# A helical minibinder against a UPF0236 transposase-like protein

A cysteine lies midway along a helical face of the UPF0236 family transposase-like protein from Caldalkalibacillus thermarum, its small side chain set among a tryptophan and several phenylalanines. A 90-residue, three-helix minibinder was modeled against this face.

Target sequence: MQNHTTKYPNLKQLELLVWRICQFFFIEIMKRILEDLDAQIAQERDTQRFRMKEKSPTVINSLFGAIPIKRNYYFDQKAHESVYLLMLFRI

Starting binder: GLSLEEKLERVRREFREVVREIEDGDEEEVEEFVERLVDLTVQAAEAFFEYLEERGFRGLRRKHFEEAVEEMRERMREAYRERIREFREA

Modelled complex:
Amino acid sequence: MQNHTTKYPNLKQLELLVWRICQFFFIEIMKRILEDLDAQIAQERDTQRFRMKEKSPTVINSLFGAIPIKRNYYFDQKAHESVYLLMLFRI
Amino acid sequence: GLSLEEKLERVRREFREVVREIEDGDEEEVEEFVERLVDLTVQAAEAFFEYLEERGFRGLRRKHFEEAVEEMRERMREAYRERIREFREA
Repeated sequence: MQNHTTKYPNLKQLELLVWRICQFFFIEIMKRILEDLDAQIAQERDTQRFRMKEKSPTVINSLFGAIPIKRNYYFDQKAHESVYLLMLFRI
Repeated sequence: GLSLEEKLERVRREFREVVREIEDGDEEEVEEFVERLVDLTVQAAEAFFEYLEERGFRGLRRKHFEEAVEEMRERMREAYRERIREFREA
């Protein structure tokens, strides 16, 4: 048992700090999942159609915060335009 | 079943409840609080992962989720433990 009384502002500070930890790791986990999926899409793609150009930044907005990822960006030789193959939807 | 938004709001409520319990908790309970906070963080990520599965993201596999969580689990524990210990010692 602690030997001192915890003040109200201190408990609020703990709540904010641990909530920020939750948001940070939620975002890190989701970044890892989406980037792993993007890499799998790159590996499995029709390479004669989709020529890899670069990775470019994209932000997914979520209830827990913005999830910044880098996605592969391709030239679609059939459609003659640049596209992402990892399709993102708003949460 | 609950929507993604409802699942995340539930996680937020439970998160706040754990934080309130820490005020009266013993040093022996610190690791229990840490595990509960980690589990809630994982539950939020899992709700989002399941939402992506439901929306038909091709190639999405549970192993991606499991590997990401396992790589970060000890880091989550350390981060939560540090803040709880700082609070208890303040």

Nothing here was measured: the complexes are models, and the binding outcomes are predictions drawn from them. Each mutant was built on the best design so far, called the reference, and compared with it. All mutations are in the binder.

## The loop and the central helical face

The first mutant was Phe57→Leu/Met72→Phe. Phe57, in the loop after helix 2, had touched target Leu37 and the stretch from Leu86 to Phe89, while Met72 in helix 3 lay against target Phe25, Glu28 and Ile29. The pair was computed to be favorable and became the reference. Leu57 made a smaller footprint, on target Leu37 and Leu86, and Phe72 kept the methionine's partners. A rigid ring may suit the surface beside target Phe25, though either mutation could have supplied the gain.

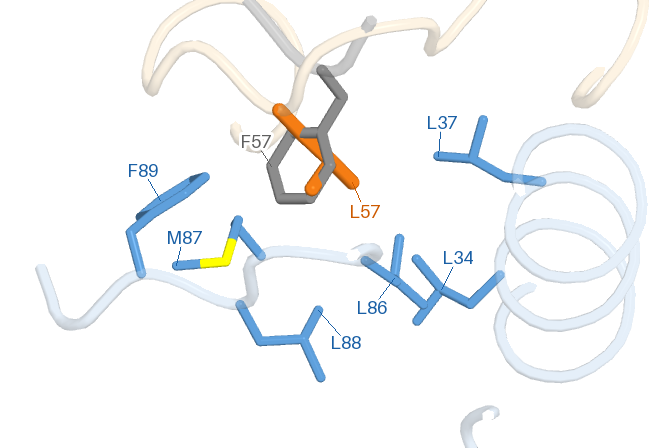
Phe57→Leu near target Leu37 and Leu86 to Phe89, with the old side chain gray, the new one orange and target residues blue. The close-ups each come from a single predicted structure, whose polar contacts are dashed; the text follows the consensus of the predictions, so the two can differ.

Glu23→Tyr/Thr41→Arg replaced a helix 1 glutamate touching target Leu11 and a helix 2 threonine resting on target Cys22. This was computed to be strongly unfavorable, and no reliable pose emerged. A long, charged arginine would plausibly be hard to bury beside the cysteine, but the tyrosine may have contributed.

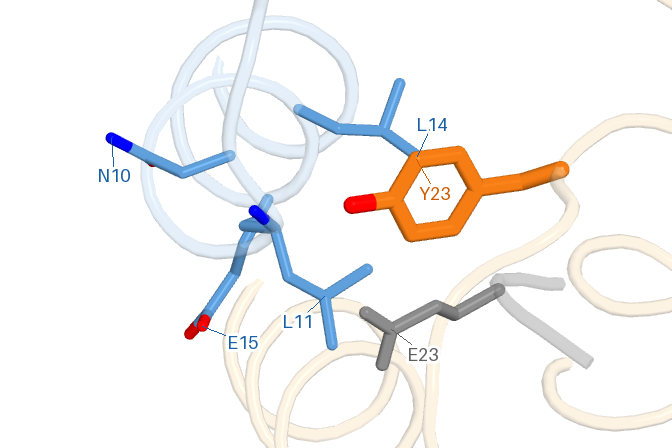
Glu23→Tyr, laid onto the reference pose, near target Leu11, Leu14 and Glu15.

In Phe49→Trp/Gly56→Ile/Met76→Gln, the phenylalanine had met target Ile33, the loop glycine had no regular partner, and the methionine covered target Phe25 and Ile29. The computed effect was very unfavorable, with the binder's placement left uncertain. A bulkier ring, a stiffer loop and a polar amide on an oily patch were all possible causes.

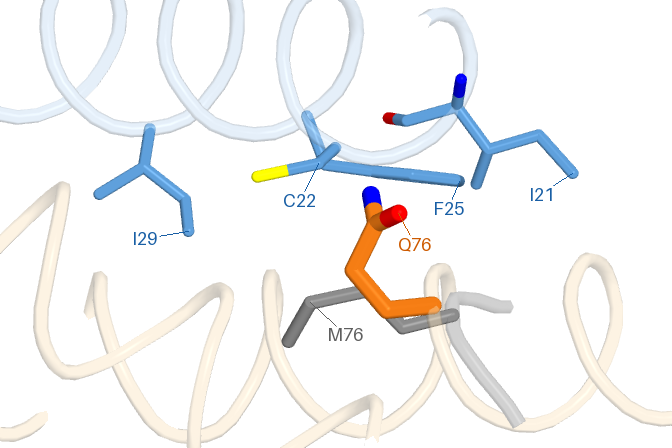
Met76→Gln, superposed on the reference pose, with target Ile21, Cys22, Phe25 and Ile29.

Val19→Ile/Glu23→Leu altered helix 1, where the valine touched target Leu11, Leu14 and Glu15, and the glutamate touched the same Leu11. The mutant was computed to be neutral and was not kept. Ile19 traded target Leu11 for Val18 and Leu23 stayed on Leu11, while binder Val69 and Phe87 lost contact with target Ile29 and Leu11, respectively. The added hydrocarbon seemed only to redistribute the packing.

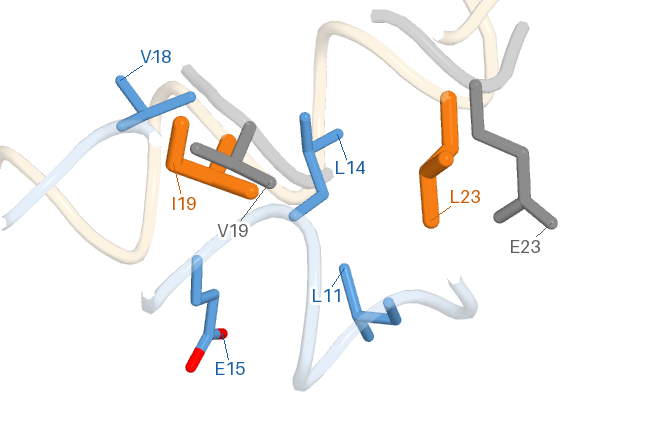
Val19→Ile and Glu23→Leu beside target Leu11, Leu14, Glu15 and Val18.

Next came Ala44→Asp/Glu89→Ile. The alanine faced target Phe26 and Phe64, whereas the glutamate, near the binder's C-terminus, had no steady partner. The result was computed to be markedly unfavorable. The pose shifted, neither new residue held onto the target, and helix 1 lost contacts with target Leu11, Cys22 and Leu63. The likeliest explanation was the cost of stripping water from a carboxylate between two aromatic rings.

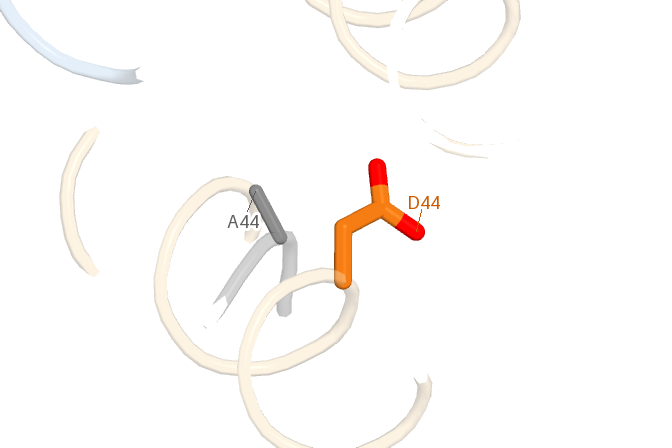
Ala44→Asp, with the old binder laid onto the new pose and no target residue near enough to draw.

## Around target Val18, Ile21 and Cys22

Leu4→Gly/Thr41→Ser/Tyr80→Arg changed a leucine with no stable target contact, the threonine on target Cys22, and a helix 3 tyrosine. That tyrosine lay against target Val18, Ile21 and Cys22 and hydrogen-bonded to the cysteine's backbone. Together these were computed to be highly unfavorable, and the model gave no dependable pose. Losing both the tyrosine ring and the threonine methyl may have undone the packing there, and glycine could also have loosened helix 1.

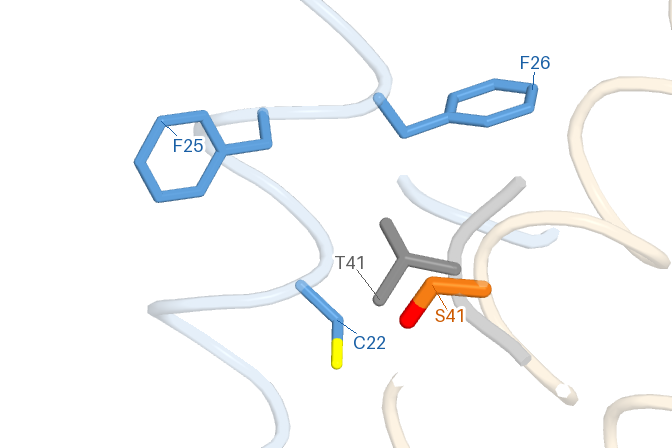
Thr41→Ser beside target Cys22, Phe25 and Phe26.

Tyr80→Trp/Glu89→Ser exchanged the same tyrosine for a larger aromatic and again replaced the glutamate that lacked a partner. It was computed to be unfavorable by a wide margin. Trp80 still reached target Val18 and Ile21, but lost Cys22 and the hydrogen bond. Binder Ile22, Glu23 and Ala79 also came away from the target, suggesting that the indole fitted poorly.

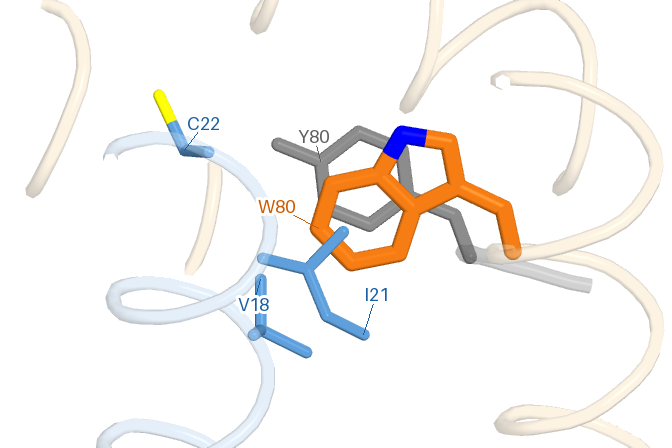
Tyr80→Trp with target Val18, Ile21 and Cys22.

Thr41→Ile/Tyr80→Trp combined changes at two residues that both touched target Cys22. The computed outcome was strongly unfavorable. Ile41 extended to target Phe25 and Trp80 retained the tyrosine's packing partners, yet the hydrogen bond was missing, and binder Ala45 and Phe49 lost target Ile29 and Ile33. Two large setbacks sharing Trp80 pointed to the tyrosine's shape and hydroxyl, although that mutation was never tested alone.

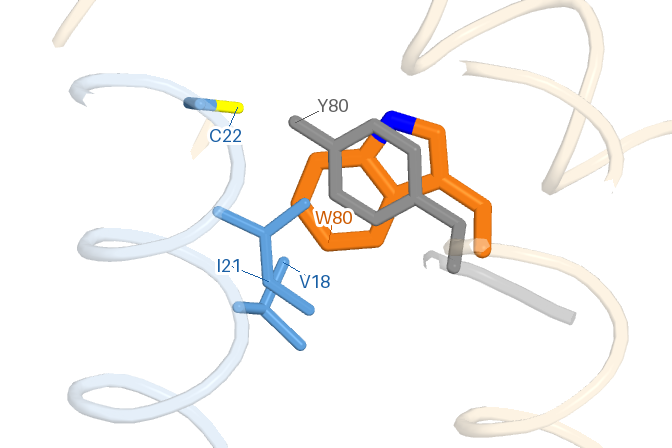
Tyr80→Trp in the Ile41 mutant, against target Val18, Ile21 and Cys22.

## Helix 2 and the target's loops

Tyr51→Phe/Arg58→Trp involved a tyrosine resting on the target's terminal Ile91 and a loop arginine that only grazed target Leu37. The computation showed essentially no change, so the reference stood. Phe51 just brushed target Arg90, and Trp58 skimmed target Leu37 and Ile41. Both positions seemed too peripheral for extra hydrophobicity to count.

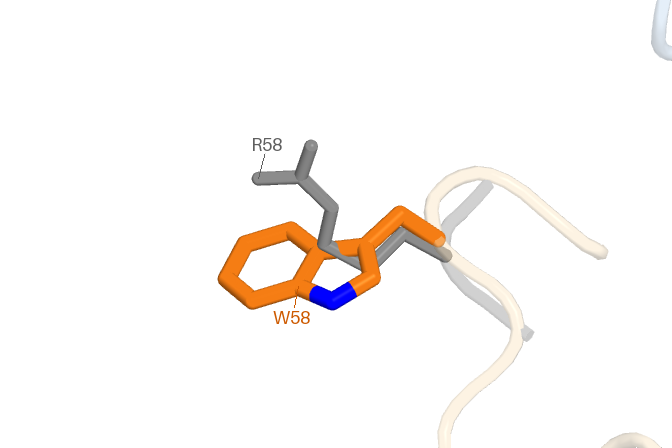
Arg58→Trp, with no target residue within drawing range.

In Ala44→Met/Phe48→Ala/Arg75→Gly, the old residues had touched target Phe26 and Phe64 (Ala44), Phe26, Met30 and Ile67 (Phe48), and Phe25 (Arg75). This mutant was computed to be favorable and replaced the reference. Met44 kept both aromatic partners and added target Cys22, Ala48 retained target Phe26 and Met30, and Gly75 was hardly in contact. Binder His64 also gained packing on target Asp36 and Leu37. Positions 44 and 48 are one helical turn apart, so moving bulk from one to the other may have filled the aromatic patch better, though no mutation was isolated.

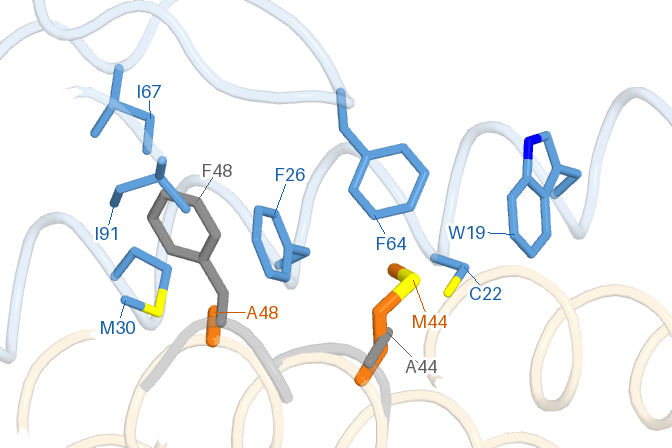
Phe48→Ala and Ala44→Met among target Cys22, Phe26, Met30, Phe64 and Ile67.

## The charged rim

Arg16→Val/Glu67→Asn changed an arginine salt-bridged to target Glu15 and a glutamate lying near the like-charged target Asp36. The pair was computed to be neither favorable nor unfavorable and was dropped. Val16 still touched target Glu15, without the bridge, and Asn67 had no steady contact. A lost attraction may have offset a relieved repulsion, or both may have been weak at this exposed edge.

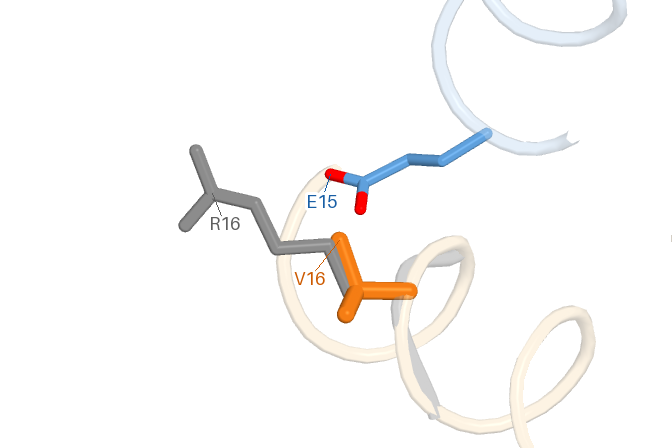
Arg16→Val beside target Glu15.

Glu23→Gly/Arg83→Ala trimmed the glutamate on target Leu11 and an arginine lying across target Leu17 and Ile21. The computed effect was negligible, and the reference was retained. Gly23 scarcely reached target Leu11, Ala83 kept only Leu17, and binder Leu4 picked up target Leu63. Neither long side chain appeared essential.

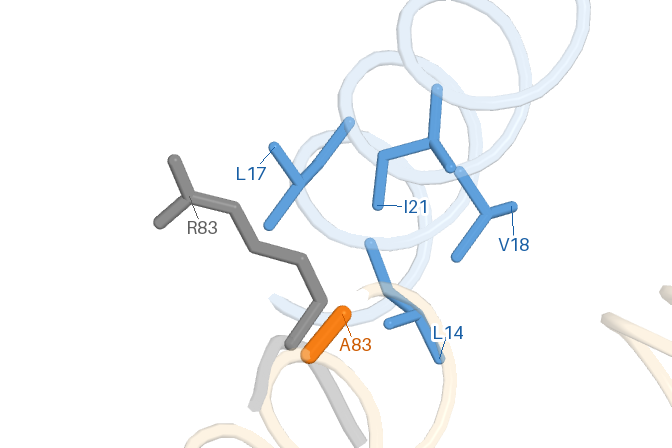
Arg83→Ala near target Leu14, Leu17, Val18 and Ile21.

## Target Trp19 and the hydrophobic stripe

Glu5→Arg/Phe15→Met/Phe49→His replaced a glutamate in glancing contact with target Leu63, a phenylalanine on target Val18, Trp19 and Cys22, and the phenylalanine on target Ile33. It was computed to be about level with the reference, which stayed. Arg5 settled against target Leu63, while Met15 and His49 preserved their predecessors' partners. Methionine could apparently stand in for the ring at position 15 as another sizeable nonpolar group.

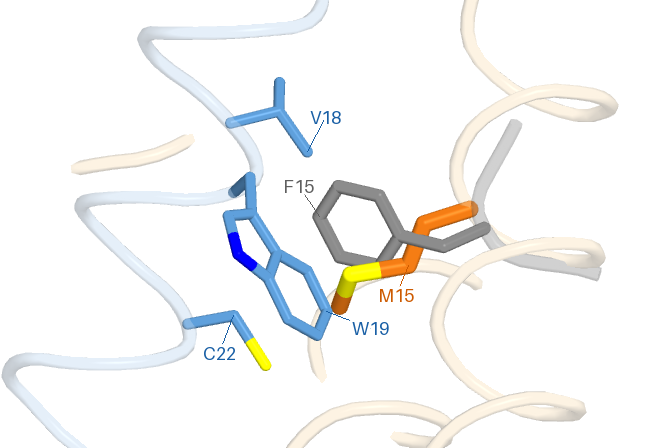
Phe15→Met with target Val18, Trp19 and Cys22.

Phe15→Met/Ala48→Tyr repeated that methionine substitution and enlarged the alanine facing target Phe26 and Met30. The computed outcome was unchanged, and neither mutation was carried forward. Met15 again held the phenylalanine's contacts, and Tyr48 reached farther, to target Ser62 and Phe64. Position 48 therefore seemed to have room for a ring even beside Met44, without any evident benefit.

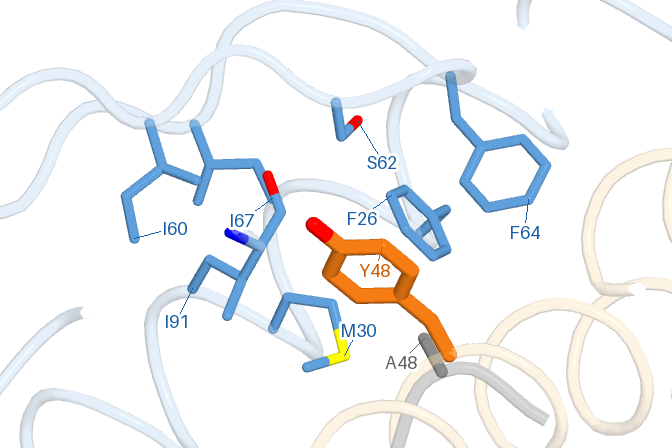
Ala48→Tyr near target Phe26, Met30, Ser62 and Phe64.

Arg12→Lys/Met76→Arg altered an arginine lying on target Trp19 and the methionine on target Phe25 and Ile29. This was computed to be unfavorable. Lys12 made no lasting contact and Arg76 kept only target Phe25. Binder Phe15 and Thr41 lost target Cys22, despite new contacts elsewhere. Lysine lacks the flat guanidinium that can stack on tryptophan, and a charge at 76 may suit that hydrophobic patch poorly, as the glutamine mutant had also suggested.

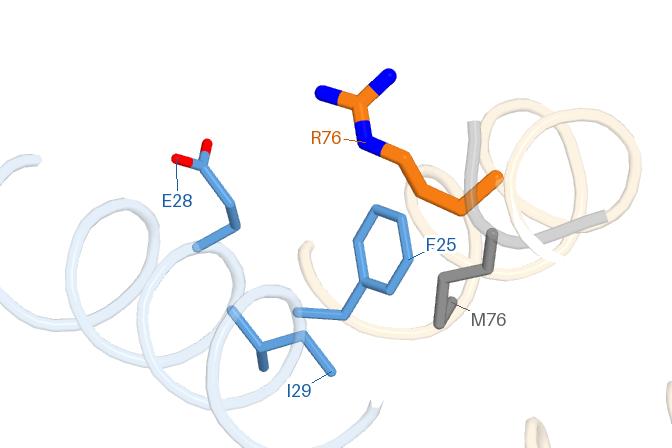
Met76→Arg beside target Phe25, Glu28 and Ile29.

Phe15→Tyr/Leu60→Ile added a hydroxyl to the ring on target Val18, Trp19 and Cys22, and changed a loop leucine touching target Leu37. The pair was computed to be very unfavorable. Tyr15 hydrogen-bonded to the backbone of target Trp19 but lost Cys22, and binder Arg16 lost its packing on target Glu15. Ile60 touched both Ile33 and Leu37 of the target. Accommodating the hydroxyl may have cost more than the bond returned, or the β-branched isoleucine may have strained the loop.

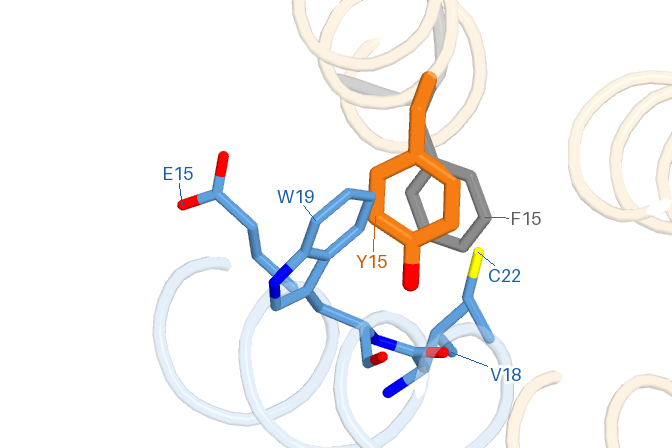
Phe15→Tyr with target Glu15, Val18, Trp19 and Cys22.

## The surface from target Ile29 to Gln40

In Arg55→Lys/Leu60→Met/Ala68→Asp, the arginine had rested on target Phe89, the leucine on target Leu37, and the alanine against target Ile29, Arg32 and Ile33. The computed result was severely unfavorable, with no trustworthy pose. Despite the nearby target arginine, an aspartate would probably be costly against the isoleucines, though the other mutations could share the blame.

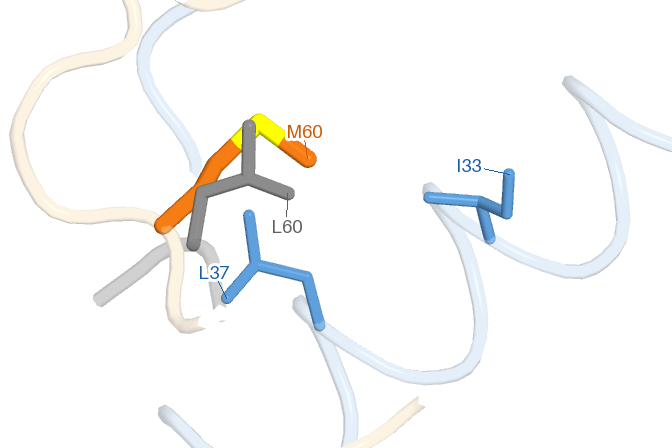
Leu60→Met near target Ile33 and Leu37.

Phe15→Asp/Gly59→Leu/His64→Lys changed the phenylalanine beside target Trp19 and a loop glycine that brushed target Leu37 and Gln40. It also replaced a histidine that touched target Asp36 and Leu37 and hydrogen-bonded to Gln40. This was computed to be strongly unfavorable, and the binder could not be placed with confidence. A carboxylate at 15 was a plausible cause, given that nonpolar methionine had been tolerated, but the loss of the glycine or histidine could also have mattered.

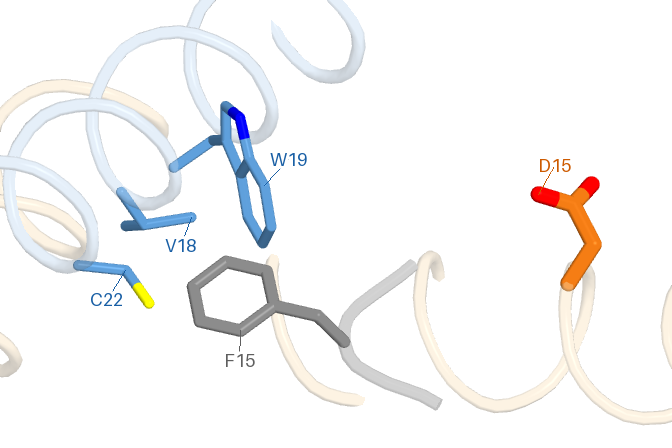
Phe15→Asp, laid onto the reference pose, with target Val18, Trp19 and Cys22.

## What the target wants from a binder

The best design carried Ala44→Met/Phe48→Ala/Phe57→Leu/Met72→Phe/Arg75→Gly. It was computed to be far more favorable than the start, and its modeled interface was confident.

Final binder: GLSLEEKLERVRREFREVVREIEDGDEEEVEEFVERLVDLTVQMAEAAFEYLEERGLRGLRRKHFEEAVEEFREGMREAYRERIREFREA

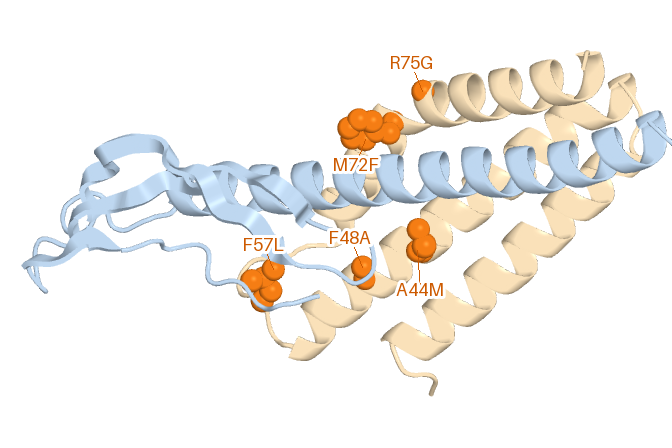
The final complex, with the target pale blue, the binder pale orange and side chains differing from the start as orange spheres.

The predictions favored nonpolar coverage of the target's helical face, with the caveat that mutations always came in groups. At the center, that meant binder Phe or Met at 15 against target Val18, Trp19 and Cys22, and Met44 against target Cys22, Phe26 and Phe64. They also favored keeping Thr41 and Tyr80, with the tyrosine's hydrogen bond to the target backbone. Farther along, the preferred binder had Phe72 and Met76 over target Phe25 and Ile29, a small Ala68 beside target Ile33, and leucines at 57 and 60 on target Leu37.

Binder position 48 accepted either alanine or tyrosine, and rim positions 16, 58, 67 and 83 tolerated substitution without predicted gain. The models argued against combinations that put charged or polar groups at binder positions 15, 44, 68 or 76, or that replaced Thr41 or Tyr80. Added contacts alone were a poor guide to predicted binding, which appeared to depend on well-fitted hydrophobic side chains at the center, with charges left at the rim.